Engineer: The target is the purine-binding chemotaxis protein CheW from Halarsenatibacteraceae.
Target sequence: MVKTNSGSMEDSSTDFEEKQYIVFSAGNQDFGVEIMQTREIINMSELTDMPNSPDFIKGIVNLRGEIVPIVDLEKRLMKNDTSLSADEGRIIVVSINENLVGMQVNQVEGIIRLDTSKIGQAPDITTSVRSNFIKGVGKLEERLLIILDLVNVLTAEEVEQIEELDTE
Starting binder: QRYLRRRRYISPEQREELLREFGQWPILDLSRNVRFDEVGEEMKRVLEEAAAEGVEITEEERYEIFREILERAQQ

A model of the two together, with the target as the first chain:
């Protein structure tokens, strides 16, 4: 964005601003992620099993000639061992260290605007979501959204394992 | 081609009406496949054209442009 000095009302000393979030569901819980963290949203397609893959990889899909490993986000985020079937939901494609990864979710509801100053700390509430993935909690009307940082869903070691798939 | 005129985007009066009726912006639909890099490039192109024509775009108008581009990108 080009900065101008005339007529601008923006104050660079503040951090709060409105951002767009994708609202999606996993494990009967509502989540939000910044749209800027994502590359695309696609329907589920036929998954190919990948022998010797790490447990967190559900399978792979071919996205316009690229191999994209798929992570079952419900299984990853929730304390239970529940998972989606291979033909349900949507895929949110992200780039982690220049590698495409697909995050399988139950449903994508849409995009909302949230004032980032209204995203609070994860409170003392007990949740079924593992707390190390929670960036904060936002509000949508009367609903609470658990805000995620999708680049932190995988460990550095797991990202290295994915990088090895691209080189082979 | 897009029309990049100040009067063709959400007016202050339309913005006030939307806020009064719903309390916040409605949720934008994502029922089809969409590539956000393509949405981002089109947004950049539209905003650069507006700047070249000396047209100022409000945040509300920017969001309306985003909504239109997003809807078209879902194919």
């Amino acid at each position: 964005m080009v900065k101008t000095n005339s007529g601008s009302m923006e104050d660079s000393s503040t951090d709060f601003e409105e951002k767009q979030y994708i609202v999606f569901s996993a494990g009967n819980q509502d989540f939000g992620v910044e749209i800027m963290q994502t590359r695309e949203i696609i329907n589920m397609s036929e998954l190919t099993d990948m022998p010797n893959s790490p447990d967190f990889i559900k399978g792979i899909v071919n996205l316009r000639g690229e191999i994209v490993p798929i992570v079952d986000l419900e299984k990853r985020l929730m304390k239970n061992d529940t998972s989606l079937s291979a033909d349900e939901g949507r895929i949110i494609v992200v780039s982690i260290n220049e590698n495409l990864v697909g995050m399988q979710v139950n449903q994508v509801e849409g995009i909302i605007r949230l004032d980032t100053s209204k995203i609070g700390q994860a409170p003392d509430i007990t949740t079924s979501v593992r707390s190390n993935f929670i960036k904060g909690v936002g509000k949508l009307e009367e609903r609470l959204l658990i805000i995620l940082d999708l680049v932190n869903v995988l460990t550095a070691e797991e990202v290295e394992q994915i990088e090895e798939l691209d080189t082979e | 081609q897009r029309y990049l005129r100040r009067r063709r985007y959400i007016s202050p009066e339309q913005r006030e009406e939307l806020l009064r009726e719903f309390g916040q912006w409605p949720i934008l639909d994502l029922s089809r496949n969409v590539r956000f890099d393509e949405v981002g490039e089109e947004m950049k192109r539209v905003l650069e054209e507006a700047a070249a024509e000396g047209v100022e775009i409000t945040e509300e108008e920017r969001y309306e442009i985003f909504r239109e581009i997003l809807e078209r990108a879902q194919q």
The structures are computed, and so is every outcome: a structure prediction model's score for the interface, not a measurement. The first candidate makes one change to the starting binder, V34A. What does V34 do there, and how does the candidate fare?

Analyst: V34 sits in a binder loop, where its backbone hydrogen-bonds with the backbone of target I41 and its side chain rests against the same residue. The candidate is far inferior by the score, so the start remains the running best. The model can't place the variant reliably, so there are no new contacts to read. Alanine's smaller side chain probably fills too little space beside I41.

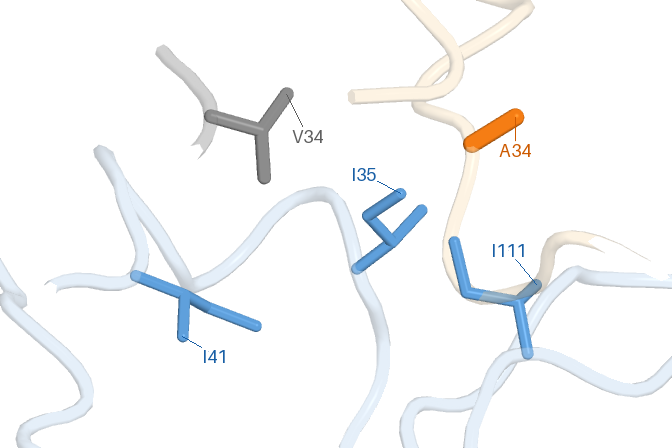
V34A laid onto the starting pose, with the old side chain gray, the new one orange and target residues I35, I41 and I111 blue. Only one of the repeated predictions is pictured each time, with dashes for its possible hydrogen bonds; the text follows the consensus of the predictions, so the two can differ.

Engineer: Next is D29P, in the same loop. What does D29 touch?

Analyst: Nothing on the target steadily. With proline there, the modelled interface improves, and D29P joins the running best. P29 makes slight contact with target E109 and G110, and the backbone of neighboring L30 gains a hydrogen bond with that of E109. One plausible factor is the loss of a negative charge close to acidic E109.

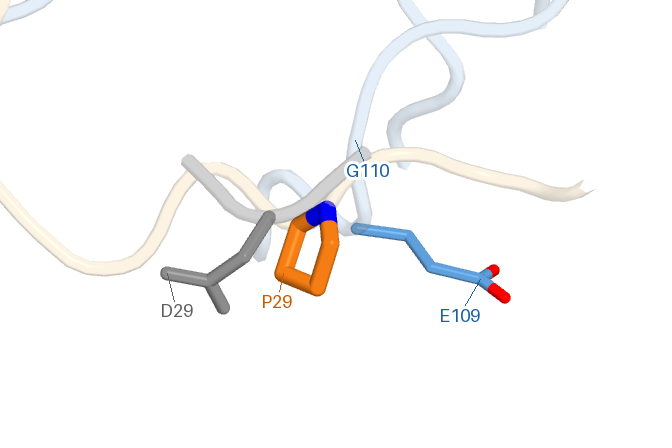
Close-up of D29P with target residues E109 and G110.

Engineer: On that design, F36L swaps an aromatic side chain for a smaller aliphatic one. What is F36 doing?

Analyst: It begins a binder helix and spreads over target I22, I35, T38, R39, E40, I41 and I111, with a backbone-to-backbone hydrogen bond to R39. Predicted binding is stronger with leucine, so F36L is carried forward too. The pose shifts. L36 keeps the hydrogen bond and touches only I22, I35 and I41, while D37 now meets R39 and M43 reaches F16. Leucine's smaller size probably suits this isoleucine cluster and lets the helix settle closer.

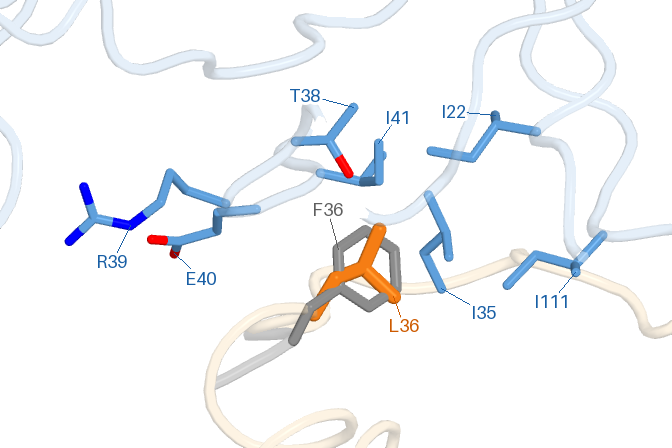
Close-up of F36L with target residues I22, I35, T38, R39, E40, I41 and I111.

Engineer: The next change to the running best is L28E. What does L28 contribute?

Analyst: This loop residue shares a backbone-to-backbone hydrogen bond with target I111. The change is predicted to be strongly deleterious and is dropped. The hydrogen bond survives, but binder residues L36, M43 and L47 lose their contacts with target I22, F16 and S13. A likely reason is the negative charge placed beside greasy I111.

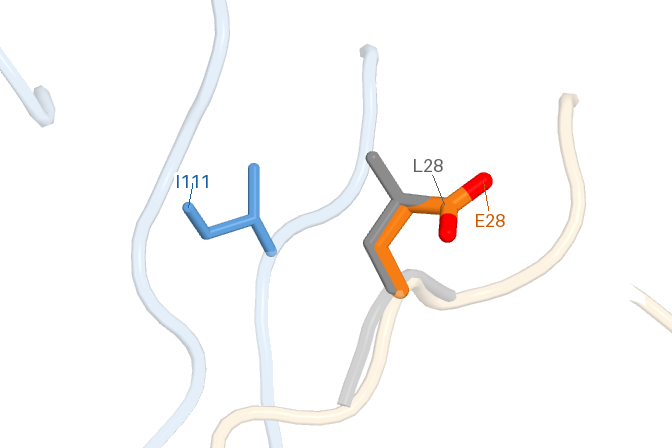
Close-up of L28E with target residue I111.

Engineer: V34A comes up again, now on a binder carrying D29P and F36L. V34 still has its backbone hydrogen bond and side-chain contact with target I41. Does the new background matter?

Analyst: Not to the verdict: the modelled interface deteriorates badly, and valine stays. Again the variant has no dependable placement. The same inference holds, that alanine is too small here.

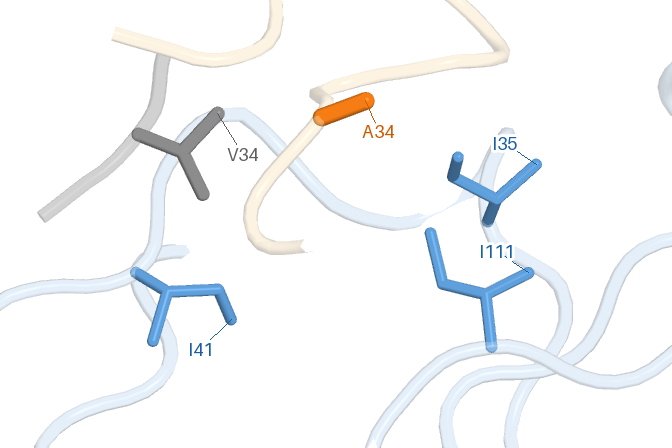
V34A laid onto the earlier design's pose, with target residues I35, I41 and I111.

Engineer: What about M43P, within the binder helix that begins near L36?

Analyst: M43 rests against target F16. By the score this candidate is far inferior, and it is set aside. The pose shifts, P43 finds no lasting partner, and the nearby contacts of L47 with S13, A51 with M9 and R62 with F16 disappear. Proline fits poorly inside a helix, which probably explains much of the damage.

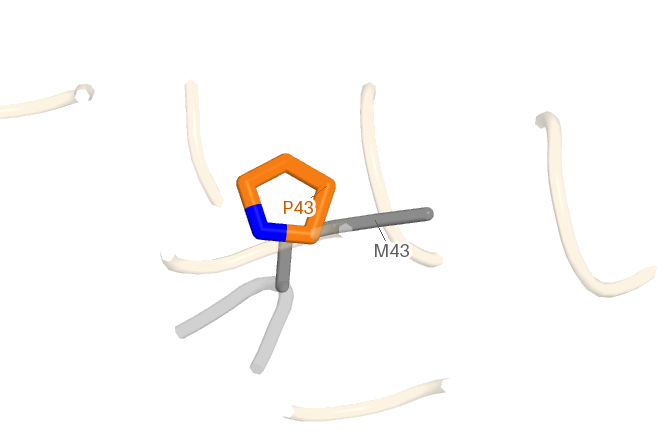
Close-up of M43P, with the old binder laid onto the new pose and no target residue close enough to be drawn.

Engineer: One turn further along that helix, L47E replaces a greasy side chain with an acidic one. What does L47 touch?

Analyst: Target S13. The change is predicted to be roughly neutral, so the running best stands. E47 has no steady contact, and M43, A51 and R62 lose theirs, but F66 gains Q20 and the backbone of E59 gains a hydrogen bond to R113. L47 probably contributes little, since S13 is small and polar and offers a greasy side chain little to hold.

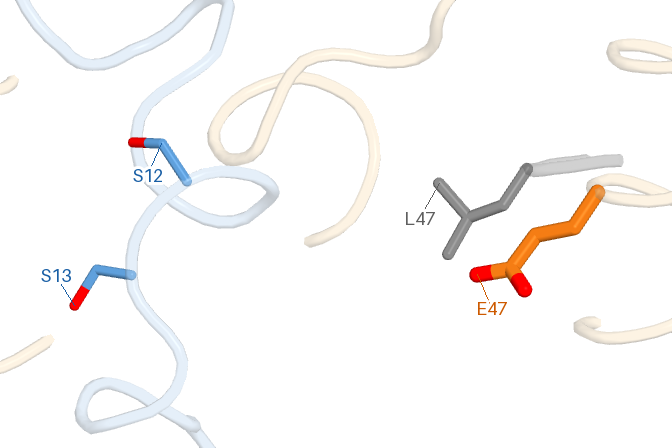
Close-up of L47E with target residues S12 and S13.

Engineer: L70E makes the same kind of swap near the end of the binder's last helix. What is L70's role?

Analyst: It lies against target I111. Predicted binding is much weaker, and L70 is kept. The model gives no trustworthy position for the variant. Presumably a charged side chain is a poor match for I111.

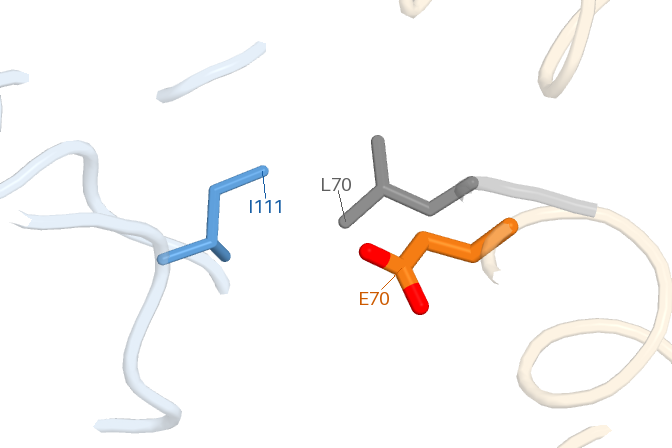
L70E laid onto the earlier design's pose, with target residue I111.

Engineer: Then S31D, back in the loop. Does S31 reach the target?

Analyst: Only lightly, at R90. The score hardly moves, so the change isn't adopted. D31 touches R90 just as lightly, and V34's side chain loses I41. Opposite charges could attract here, but no salt bridge forms, which may be why nothing is gained.

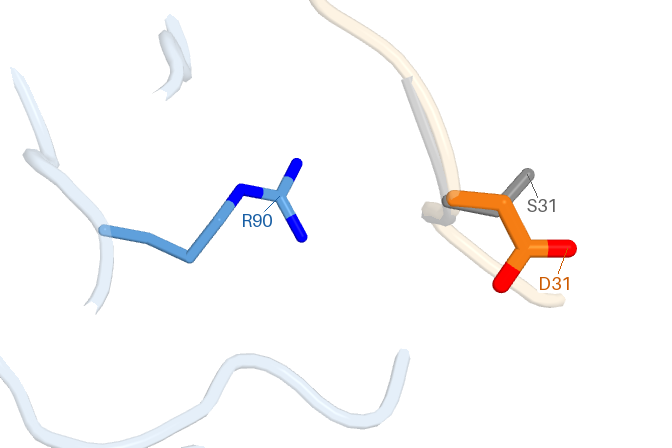
Close-up of S31D with target residue R90.

Engineer: F66I trims an aromatic residue in the last helix. What does F66 hold?

Analyst: Target F16, I35 and I111. The candidate is inferior by the score, and phenylalanine stays. I66 manages only a slight touch on Q20, while R62 leaves F16 and ends up near R113, a like charge. Isoleucine is smaller and not aromatic, so it probably can't span the same greasy patch.

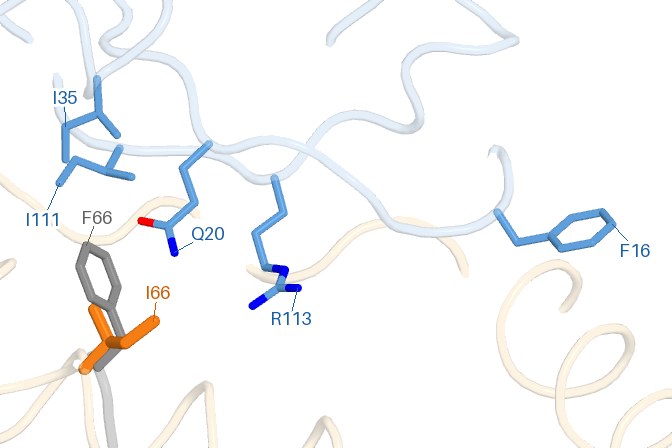
Close-up of F66I with target residues F16, Q20, I35, I111 and R113.

Engineer: The next candidate carries two changes, L28H and R62W. What do the original residues do?

Analyst: L28 has its backbone hydrogen bond with target I111, and R62 hydrogen-bonds to S12 and lies against F16. Together the changes are predicted to be severely deleterious, and neither is kept. There is no reliable placement to examine. L28E already failed alone, so a polar residue at 28 may be enough to cause this, but R62W's share is unknown.

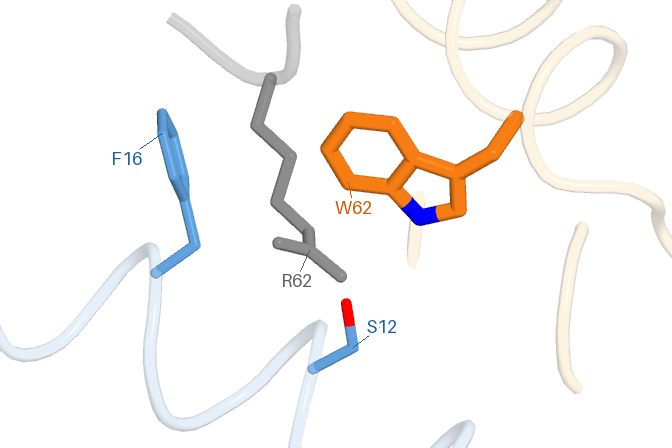
R62W laid onto the earlier design's pose, with target residues S12 and F16.

Engineer: Another pair: Q24P in the loop and E59N in the last helix. What is at stake?

Analyst: Q24 touches target L140, and E59 forms a salt bridge with R113. The modelled interface deteriorates, so both originals stay. P24 loses its contact, N59 only grazes R113, and L36, M43 and L47 lose contacts as well. Asparagine has no charge to pair with R113, a likely cost, though the pair can't be separated.

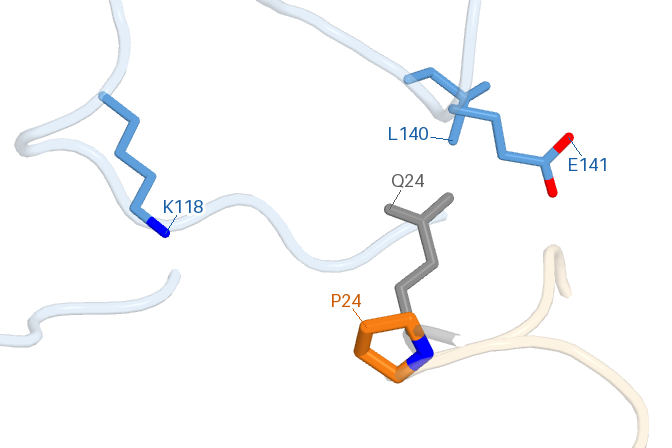
Close-up of Q24P with target residues K118, L140 and E141.

Engineer: Q24H then changes position 24 alone, where Q24 touches L140. How does that go?

Analyst: It is predicted to be about neutral, and the running best is unchanged. H24 lightly touches target E141 instead, and V34's side chain loses I41. The likely reading is that the contact with L140 adds little.

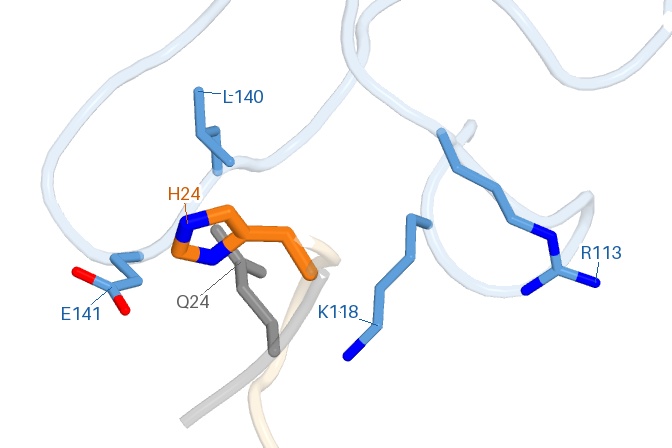
Close-up of Q24H with target residues R113, K118, L140 and E141.

Engineer: Position 47 returns with L47M, a swap between two greasy residues. L47 still sits on S13. What changes?

Analyst: Predicted binding is essentially level, so leucine remains. M47 makes weaker contact with S13, Y63 gains F16, and L36 and A51 lose I22 and M9. Similar size and polarity probably explain the small effect.

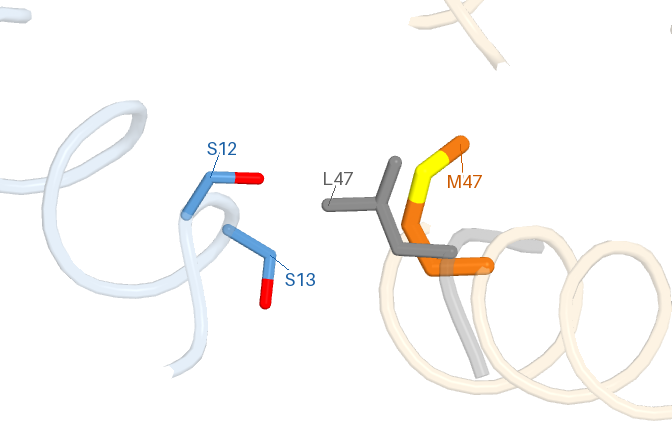
Close-up of L47M with target residues S12 and S13.

Engineer: I27K puts a positive charge in the loop. What surrounds I27?

Analyst: Target E109, G110 and I112. The candidate is far inferior by the score and is rejected. K27 does gain a salt bridge with E109, but it also lies near R143, a like charge. The pose shifts, and L36, M43 and L47 lose their contacts. A charge is probably a poor trade for a greasy side chain beside I112.

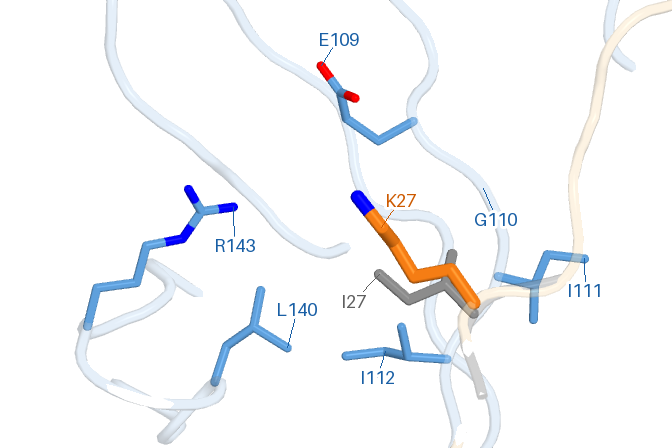
Close-up of I27K with target residues E109, G110, I111, I112, L140 and R143.

Engineer: Two loop changes come together next, L30Y and R35M. What do L30 and R35 do?

Analyst: L30's backbone hydrogen-bonds to target R90 while its side chain covers V108, G110 and I111. R35 lies along E40 and R64, the latter a like charge. Predicted binding is much weaker, and both changes are discarded. The variant can't be placed with confidence. Tyrosine's bulk may be the problem, but nothing isolates it from R35M.

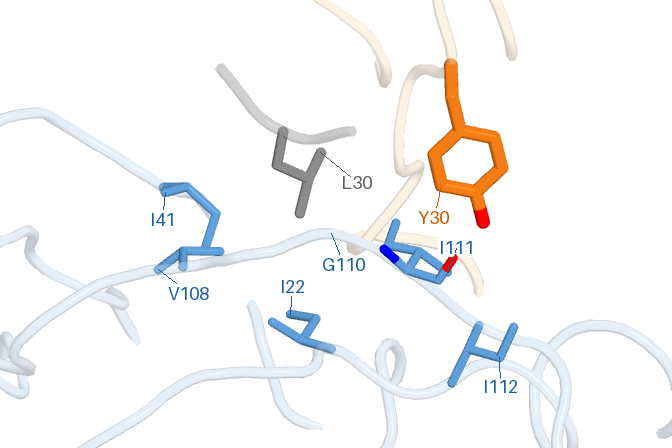
L30Y laid onto the earlier design's pose, with target residues I22, I41, V108, G110, I111 and I112.

Engineer: Position 30 appears again in L30V, paired with I57M. L30 has the contacts just described. Does I57 have any?

Analyst: None that last. The pair is superior by the score, and both changes enter the running best. V30 keeps its backbone hydrogen bond to R90 and its hold on G110 and I111, losing V108. Y63's side chain gains a hydrogen bond to the backbone of R113. M57 still touches nothing steadily. Valine's slimmer shape may suit the site, but the two changes were never separated.

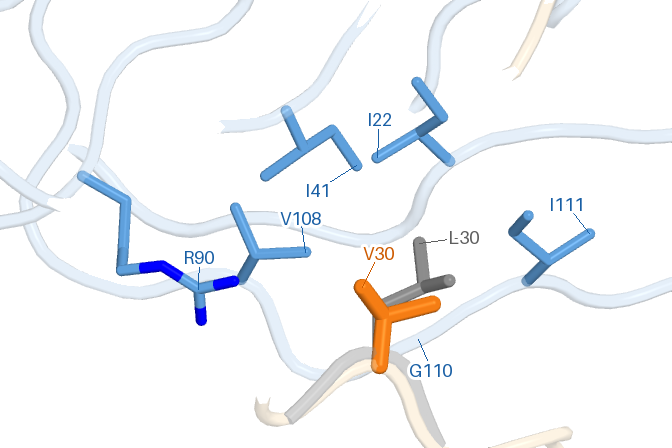
Close-up of L30V with target residues I22, I41, R90, V108, G110 and I111.

Engineer: On this newest design, L36Y restores an aromatic ring at 36. What does L36 hold now?

Analyst: Target I22 and I41, plus the backbone hydrogen bond with R39. The change is predicted to be deleterious, so leucine stays. Y36 keeps that hydrogen bond and touches T38, E40, I41 and I111, but the pose shifts: Q24, W25 and V30 lose contacts with L140, R113 and R90, and R35 moves near R39, a like charge. Tyrosine is probably too large and too polar for this spot.

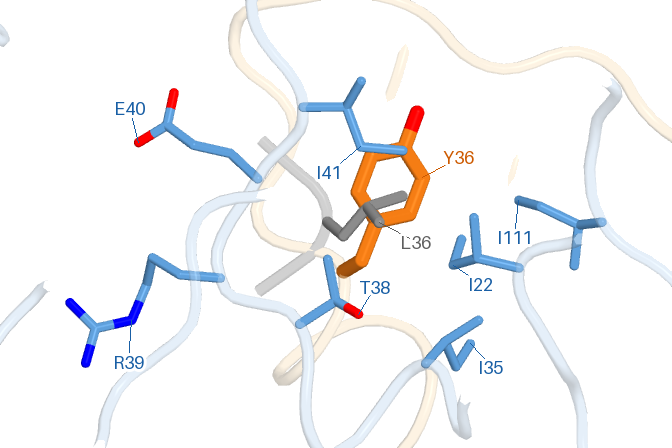
Close-up of L36Y with target residues I22, I35, T38, R39, E40, I41 and I111.

Engineer: Which design is best overall, then?

Analyst: The one carrying D29P, L30V, F36L and I57M, which is far superior to the start by the score.
Final binder: QRYLRRRRYISPEQREELLREFGQWPILPVSRNVRLDEVGEEMKRVLEEAAAEGVEMTEEERYEIFREILERAQQ

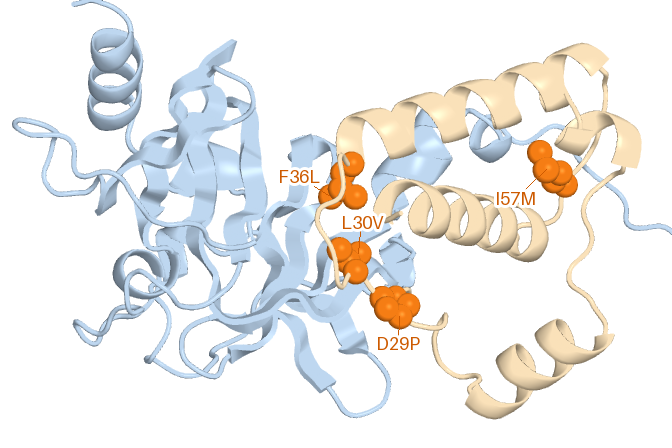
The whole final complex, target pale blue and binder pale orange, with the side chains that differ from the start as orange spheres.

Engineer: What does this target want from a binder?

Analyst: The predictions favor a greasy loop and two helices laid over the target's isoleucine-rich strands. In the loop, they favor isoleucine at 27, leucine at 28 and valine at 34. Valine also looks good at 30, though it was tried only alongside I57M. The backbone hydrogen bonds with I41, R90 and I111 belong to this arrangement, but L28E keeps its bond and still fails, so side chains matter too. Proline is favored at 29.

On the helices, position 36 wants a compact aliphatic residue: leucine beats both phenylalanine and tyrosine. F66 calls for its broad aromatic ring across F16, I35 and I111, and L70 should stay greasy against I111. E59 pairs with R113 and seems worth keeping, though its loss was tested only together with Q24P.

What to avoid is charge at 27, 28 or 70, even when it brings a salt bridge, as well as alanine at 34 and proline at 43. Positions 24, 31 and 47 tolerate the single changes tried, so they offer freedom but little predicted gain.